The target was Lgg-1: MKWVYKEENNFEKRKAEGDKIRRKYPDRIPVIVEKAPKSRLRDLDKKKYLVPSDLTVGQFYFLIRKRIHLRPEDALFFFVNNVIPQTMTTMGQLYQDHHEEDLFLYIAYSDESVYGA

The starting binder was a nanobody, numbered sequentially along its chain: EVQLVESGGGVVQPGGSLRLSCAASGFTFSELLLYWYRQAAGIERELIAAIDDDGSTFYVDSVKGRFTISRDNSENTMYLQMNSLRAEDTGLYYCATITLTDDGHVERYWGQGTLVTVSS

Backbone model:
């Protein structure tokens, strides 16, 4: 995945921002959300999100669907490290398992159930 | 000030029914994503049902077929119809909503909870 957030912000800047967020909001999860490269979905107007640790993947999924203006019949899939996370997993658990060294959790979204294909 | 207030809890025998209500104020209700959670003693709150702004619903397996979530936008109220109640359904029931701000913050709001006790 080519992350725009990483292209626009070097590692030192991202790590400093991640550290700041985690100190100021210990119960919140900093998340970068970007469209997968081959997806035909709309891009989000904002990449950086701050979410409650107990928010489920399914709950965040609905919020993102609404933000990109999807109809109920339109497909949306999340990918973390190229794998679709389970709907009932909390963002806190996902962060614990998959956060990057800059202290952000990275989520790609797509209209297809196979990442990068 | 935004507020969620649950009502309708009580004591009921196994196999019985209850209808919970969640009144919302200070929100644009028709736009809300609405949830019911329950909390048994000594256990973390668990999501049991959800209804989005277009009326689409979700249920966890343990309540599917027995519970029905609904909303009435004209009364700013969400409901949970609980049928075929079991002792394991005993707990504190919360309504909740989640909003996404323009700056990317997700905020969660809770009611105070209403107690449901299923016992003979």
């Amino acid at each position: 995945m080519k992350w725009v957030y990483k292209e626009e912000n070097n590692f030192e800047k991202r790590k400093a921002e991640g550290d700041k967020i985690r100190r100021k909001y210990p119960d919140r999860i900093p998340v970068i959300v970007e469209k997968a490269p081959k997806s035909r979905l709309r891009d989000l107007d904002k990449k950086k999100y701050l979410v409650p640790s107990d928010l489920t993947v399914g709950q965040f999924y609905f919020l993102i669907r609404k933000r990109i203006h999807l109809r109920p019949e339109d497909a949306l899939f999340f990918f973390v490290n190229n794998v679709i996370p389970q709907t009932m997993t909390t963002m806190g658990q996902l962060y614990q398992d998959h956060h990057e060294e800059d202290l952000f959790l990275y989520i790609a979204y797509s209209d297809e159930s196979v990442y990068g294909a | 000030e935004v507020q969620l207030v649950e009502s309708g809890g009580g004591v009921v025998q196994p196999g019985g029914s209850l209808r919970l209500s969640c009144a919302a104020s200070g929100f644009t209700f028709s736009e809300l994503l609405l949830y019911w959670y329950r909390q048994a003693a000594g256990i973390e709150r668990e999501l049991i049902a959800a209804i989005d702004d277009d009326g689409s619903t979700f249920y966890v397996d343990s309540v599917k077929g027995r519970f029905t979530i609904s909303r009435d936008n004209s009364e700013n109220t969400m409901y949970l119809q609980m049928n075929s109640l079991r002792a394991e359904d005993t707990g504190l029931y919360y309504c909740a909503t989640i909003t996404l701000t323009d700056d990317g913050h997700v905020e969660r709001y809770w009611g105070q909870g209403t107690l449901v006790t299923v016992s003979s």

All structures and changes in binding described here were predicted by computation, not observed in experiments.

## Variant 1: positions 33, 100 and 105

With leucine 33 changed to methionine, leucine 100 to aspartate and histidine 105 to aspartate, the binder was predicted to hold the target less well than the starting design, which remained the reference, the best design so far. Met33 kept the contacts with target Phe62 and Leu63. In CDR3, Asp100 formed a salt bridge with target Arg67 but gave up leucine's packing against Tyr49, while Asp105 largely lost touch with target Leu50. The new charge pair apparently did not repay the lost packing.

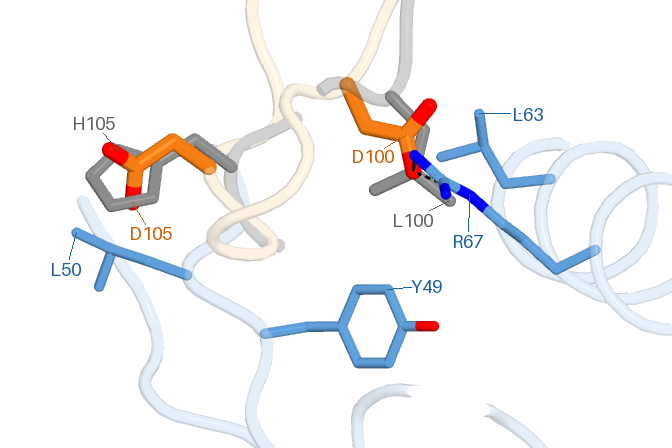
Leucine 100 and histidine 105 to aspartate, with old side chains gray, new ones orange, and target Tyr49, Leu50, Leu63 and Arg67 blue. These views use one predicted model apiece and draw its polar contacts as dashes; the text counts only contacts that most of the models share.

## Variant 2: positions 102 and 104

Changing aspartate 102 to histidine and glycine 104 to arginine gave the target a looser predicted partner. Arg104 kept glycine's backbone hydrogen bond to target Leu50 and paired with target Asp45, but lay near the target's positive Lys46 and Arg67. That repulsion may have hurt, as may the loss of binder Leu100's packing against target Leu63 and its backbone bond to Arg67.

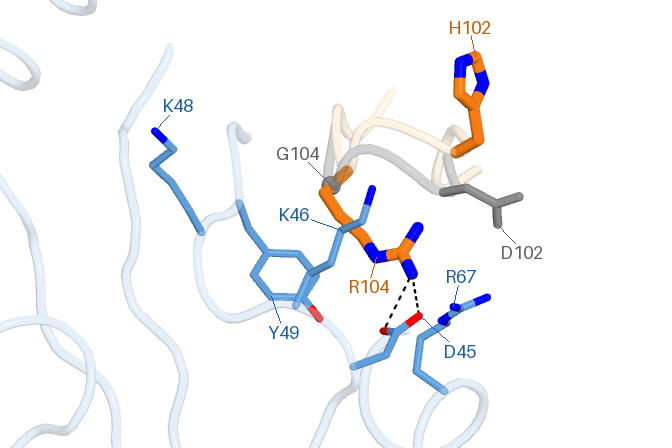
Glycine 104 to arginine and aspartate 102 to histidine, beside target Asp45, Lys46, Tyr49 and Arg67.

## Variant 3: positions 31, 104 and 107

For predicted binding, changing glutamate 31 to isoleucine, glycine 104 to isoleucine and glutamate 107 to lysine was very harmful. The charge reversal at 107 removed a salt bridge to target Arg28, a plausible major cost. The blame could have been shared, however: position 31 lost its backbone bond to target Lys66, and binder Leu100 and Val106 shed contacts, although Ile104 stayed bonded to target Leu50.

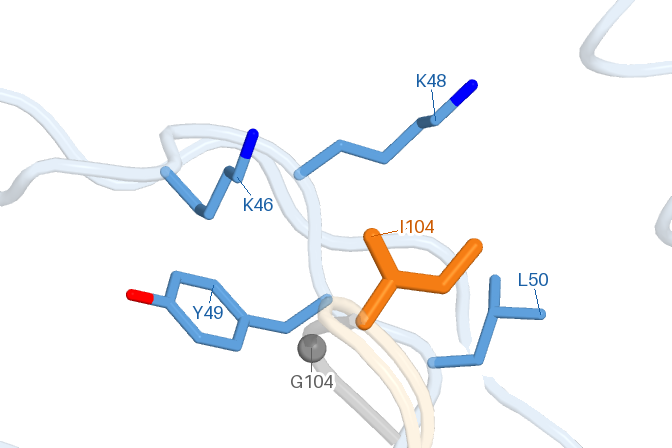
Glycine 104 to isoleucine, beside target Lys46, Lys48, Tyr49 and Leu50.

## Variant 4: positions 58, 101 and 106

The binder bearing phenylalanine 58 to valine, threonine 101 to tryptophan and valine 106 to tyrosine fell far short of the reference in the predictions. It could not be placed reliably on the target, leaving its contacts unknown. Val106 had nestled among target Val51, Pro52, Leu55 and Leu63, where a ring may have been too bulky.

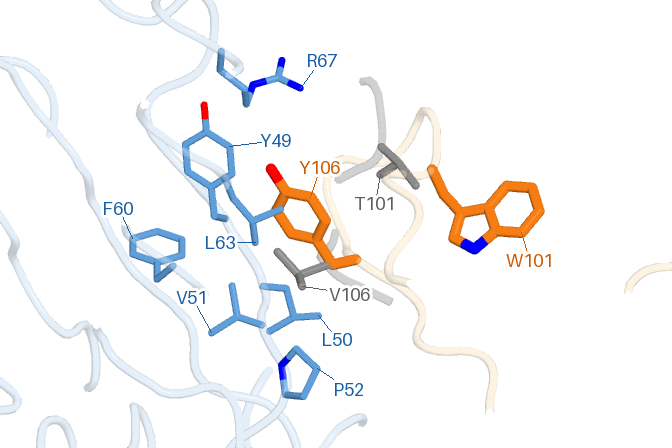
Valine 106 to tyrosine and threonine 101 to tryptophan, with target Val51, Pro52, Leu63 and Arg67.

## Variant 5: positions 33 and 98

With leucine 33 changed to aspartate and isoleucine 98 to valine, the binder was predicted to stick better, and it became the reference. Leu33 in CDR1 had rested against Phe62 and Leu63 of a target helix. Asp33 instead formed a salt bridge with that helix's Lys66, replacing one from binder Asp53. Val98 retained target Leu55 and Leu63 but lost Gln59. A better-placed negative charge may explain the gain, though neither change was tried alone.

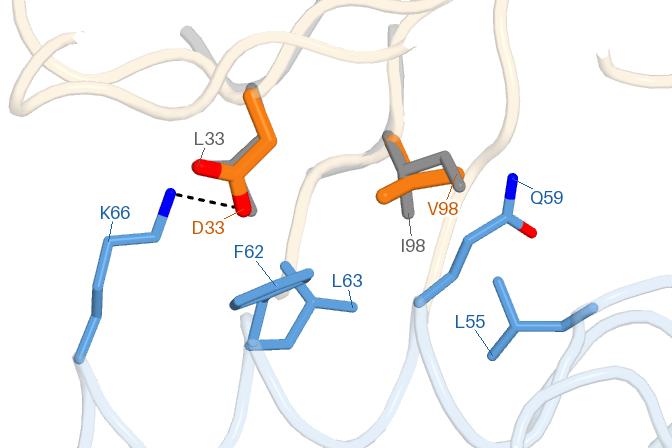
Isoleucine 98 to valine and leucine 33 to aspartate, with target Leu55, Gln59, Phe62, Leu63 and Lys66.

## Variant 6: positions 54, 106 and 107

Changing the binder's aspartate 54 to tyrosine, valine 106 to alanine and glutamate 107 to aspartate made it a tighter predicted partner, and all three were carried forward. In CDR2, Tyr54 lay against target Arg65 and Pro72, where aspartate had only grazed the proline, and binder Asp52 gained a salt bridge to Arg65. Ala106 kept its backbone bonds but packed only against target Val51, while Asp107 preserved the pairing with target Arg28. The added CDR2 contacts may have supplied the gain.

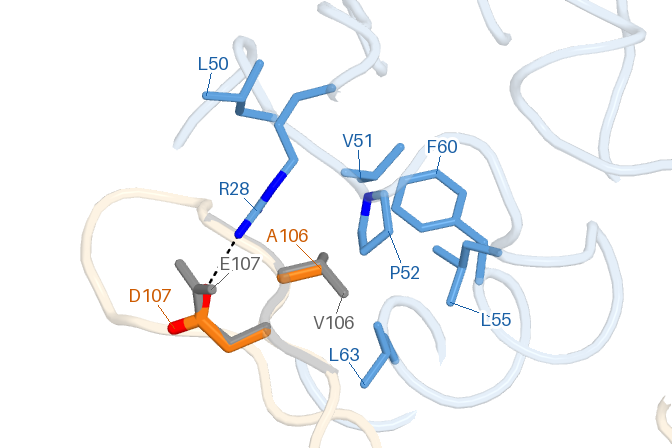
Valine 106 to alanine and glutamate 107 to aspartate, with target Arg28, Leu50, Val51 and Pro52.

## Variant 7: positions 52 and 106

Changing aspartate 52 to glutamine and alanine 106 to tryptophan did great harm to modelled binding. Trp106 reached target Tyr49, Phe60, Leu63 and Arg67 but lost the backbone bond to target Arg28, suggesting that the ring displaced the loop. Neutral Gln52 also gave up the salt bridge to target Arg65.

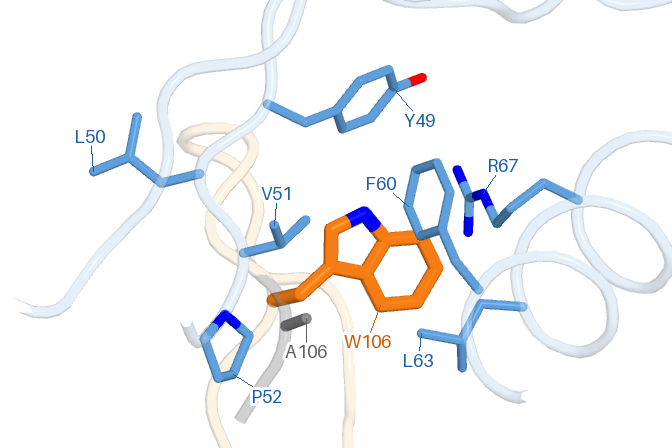
Alanine 106 to tryptophan, among target Tyr49, Val51, Phe60, Leu63 and Arg67.

## Variant 8: positions 52, 100 and 102

The binder bearing aspartate 52 to serine, leucine 100 to proline and aspartate 102 to tryptophan was predicted to underperform the reference by a wide margin. No dependable bound arrangement emerged. Leu100 had lain against target Tyr49, Leu63 and Arg67, and proline may have both removed this packing and constrained the loop, but its share could not be separated.

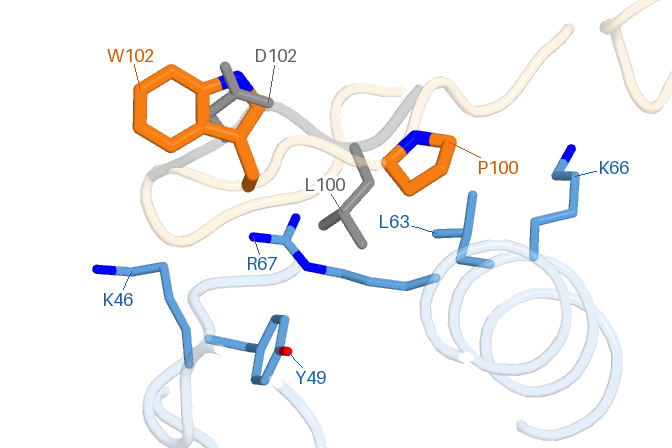
Leucine 100 to proline and aspartate 102 to tryptophan, overlaid on the reference pose beside target Lys46, Tyr49, Leu63 and Arg67.

## Variant 9: position 108

With arginine 108 changed to phenylalanine, the binder gripped the target better in the model and became the reference. Arginine had made a salt bridge with target Asp54 and a hydrogen bond to target Gln59. The ring packed against both, as well as target Pro52 and Leu55. Covering this partly nonpolar patch seemed worth more than the polar bonds, even though binder Asp52 and Tyr54 lost their contacts with target Arg65.

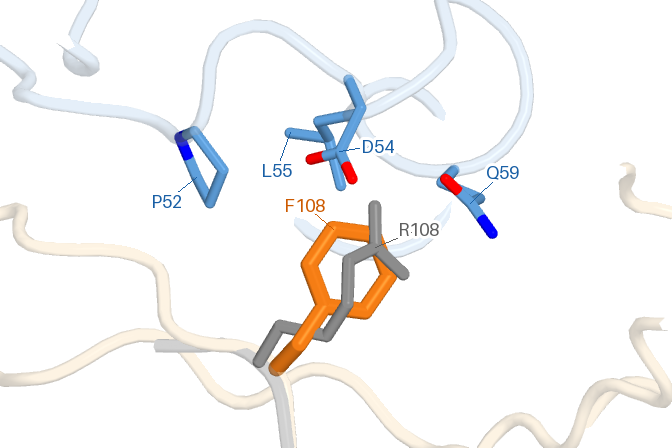
Arginine 108 to phenylalanine, against target Pro52, Asp54, Leu55 and Gln59.

## Variant 10: position 106

Changing alanine 106 to tyrosine offered the target a much looser predicted partner. Tyr106 reached target Tyr49 and Leu63 and hydrogen-bonded to Arg67, but lost the backbone bond to target Arg28. Meanwhile binder Leu100 lost its own packing against Tyr49 and Leu63. This isolated change suggested that a large ring at 106 competed with a neighbor for the same surface.

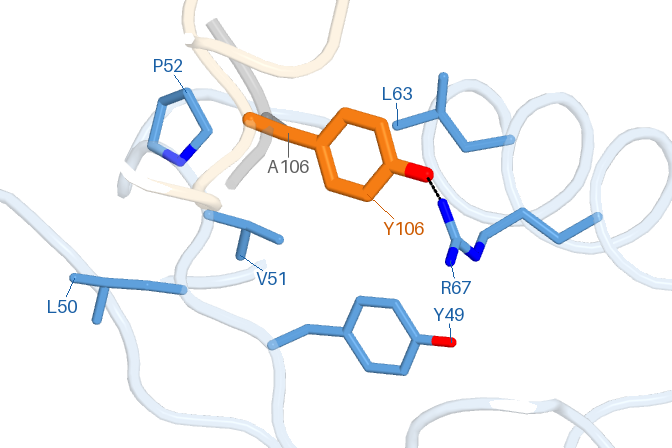
Alanine 106 to tyrosine, among target Tyr49, Val51, Leu63 and Arg67.

## Variant 11: positions 35, 52 and 108

For computed binding, changing tyrosine 35 to histidine, aspartate 52 to asparagine and phenylalanine 108 to tryptophan was detrimental. His35 and Trp108 added hydrogen bonds to target Gln59 and Asp54, respectively, and Asn52 stayed against target Phe62. Framework Leu47 lost contact with target Met88, but otherwise the contacts offered little explanation.

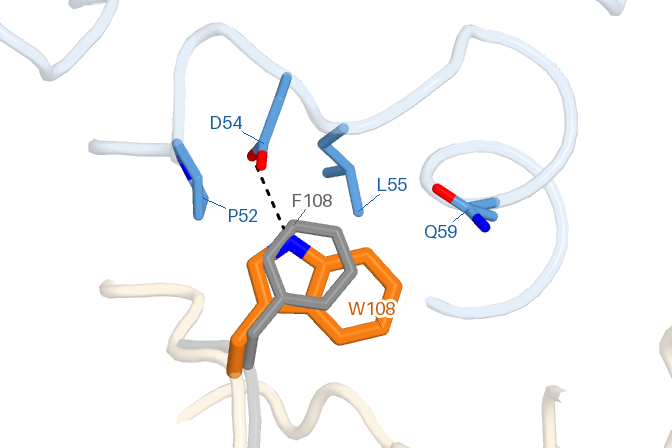
Phenylalanine 108 to tryptophan, against target Pro52, Asp54, Leu55 and Gln59.

## Variant 12: position 108

The binder bearing phenylalanine 108 to tyrosine underperformed the reference in predicted binding. Tyr108 hydrogen-bonded to target Gln59 and the backbone of target Asp54 and Leu55, but no longer packed against Gln59. A hydroxyl must shed water to enter an interface, and the new bonds may not have covered that cost.

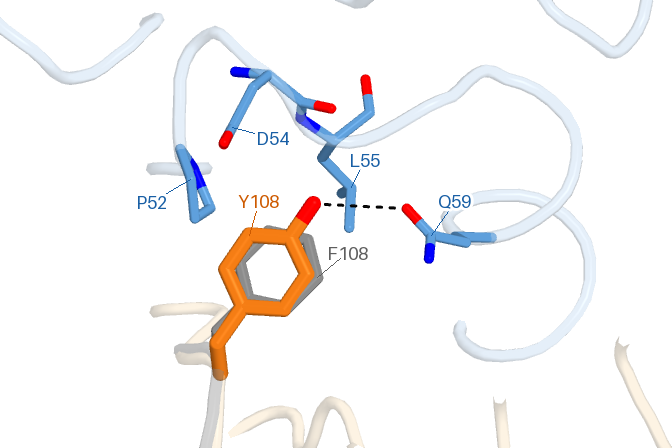
Phenylalanine 108 to tyrosine, against target Pro52, Asp54, Leu55 and Gln59.

## Variant 13: position 28

With threonine 28 changed to proline, the binder was expected to stick about as well as the reference, which was retained. Neither residue at this CDR1 position made lasting contact with the target, consistent with a site outside the interface.

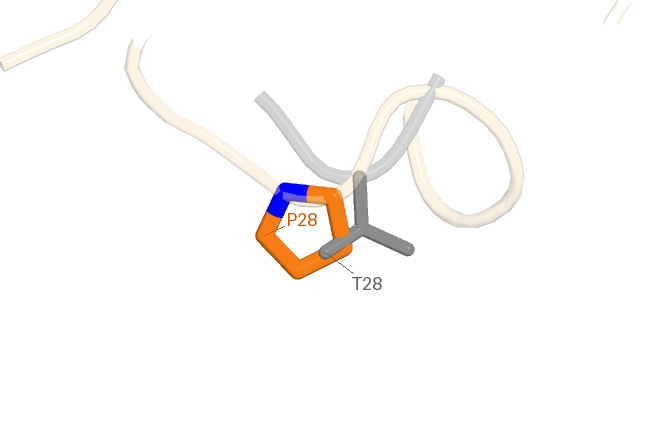
Threonine 28 to proline, with no target residue near enough to be drawn.

## Variant 14: positions 99 and 106

Changing threonine 99 to isoleucine and alanine 106 to valine left the binder an essentially unchanged partner in the predictions, and neither was adopted. Ile99 did not engage the target. Val106 kept both backbone bonds and regained target Pro52, Leu55 and Leu63, while binder Val98 lost Leu63. Position 106 thus appeared to accept either small side chain.

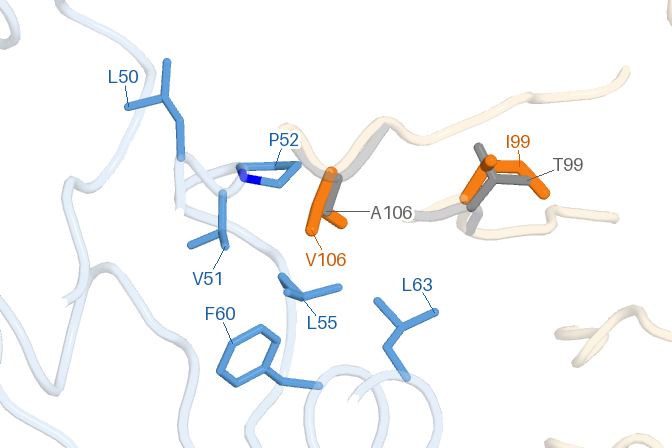
Alanine 106 to valine and threonine 99 to isoleucine, with target Val51, Pro52, Leu55 and Leu63.

## Variant 15: positions 54 and 98

Changing the binder's tyrosine 54 to aspartate and valine 98 to leucine was severely damaging to predicted binding. The aspartate scarcely reached target Pro72, where the ring had packed. Leu98 met target Leu55 and Leu63 as valine had, but binder Asp33 and Leu47 lost target Phe62 and Met88, respectively. Either the missing ring or the extra bulk at 98 could have unsettled the fit.

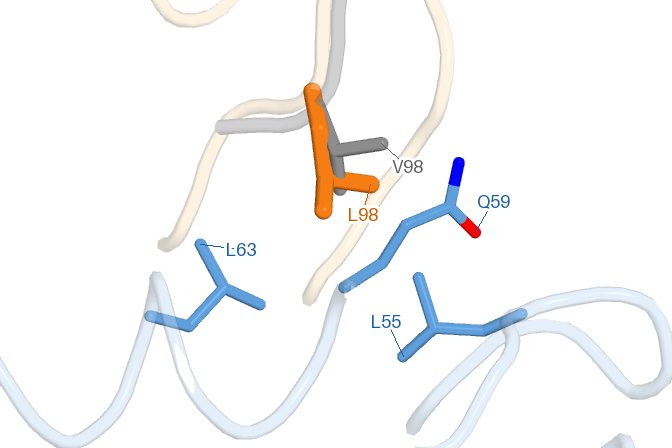
Valine 98 to leucine, beside target Leu55, Gln59 and Leu63.

## Variant 16: positions 35, 53 and 54

The binder bearing tyrosine 35 to histidine, aspartate 53 to serine and tyrosine 54 to threonine trailed far behind the reference in modelled binding. His35 added a hydrogen bond to target Gln59 and Thr54 still touched target Pro72, but Ser53 only brushed target Lys66, and binder Asp33 lost target Phe62. Smaller side chains and less negative charge near Lys66 may both have contributed.

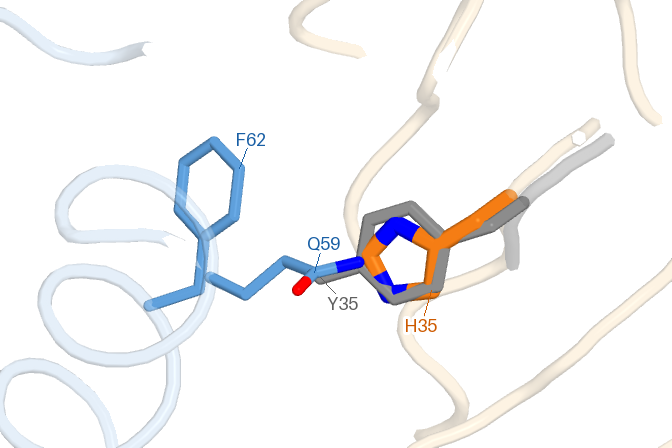
Tyrosine 35 to histidine, beside target Gln59 and Phe62.

## The final design and the target's preferences

Variant 9 was the best overall, predicted to bind far better than the starting design. It carried the new residues Asp33, Tyr54, Val98, Ala106, Asp107 and Phe108: EVQLVESGGGVVQPGGSLRLSCAASGFTFSELDLYWYRQAAGIERELIAAIDDYGSTFYVDSVKGRFTISRDNSENTMYLQMNSLRAEDTGLYYCATVTLTDDGHADFYWGQGTLVTVSS

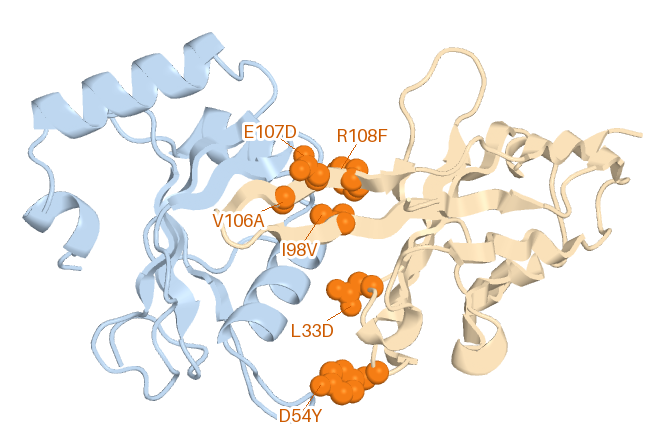
The final complex, with the target pale blue, the binder pale orange and side chains that differ from the start as orange spheres.

The predictions favored a CDR3 held by backbone hydrogen bonds from Gly104 and Ala106 to the target strand at Leu50, and from Ala106 to target Arg28. Nonpolar side chains flanked these bonds: Val98 on target Leu55 and Leu63, Leu100 on target Tyr49 and Leu63, and alanine or valine at 106. The clearest single gain came from phenylalanine at 108, over target Pro52 and Leu55.

Around this core, the favored designs set acidic residues at 33 and 107 against target Lys66 and Arg28, and tyrosines at 35 and 54 against target Gln59 and Pro72, although these preferences rested on combined changes. The predictions disfavored large rings at 106 and a tyrosine hydroxyl at 108 and, less certainly, positive charge at 104 or 107 and the loss of Leu100. They tended not to reward new contacts that came at the expense of the loop's backbone bonds or a neighbor's packing.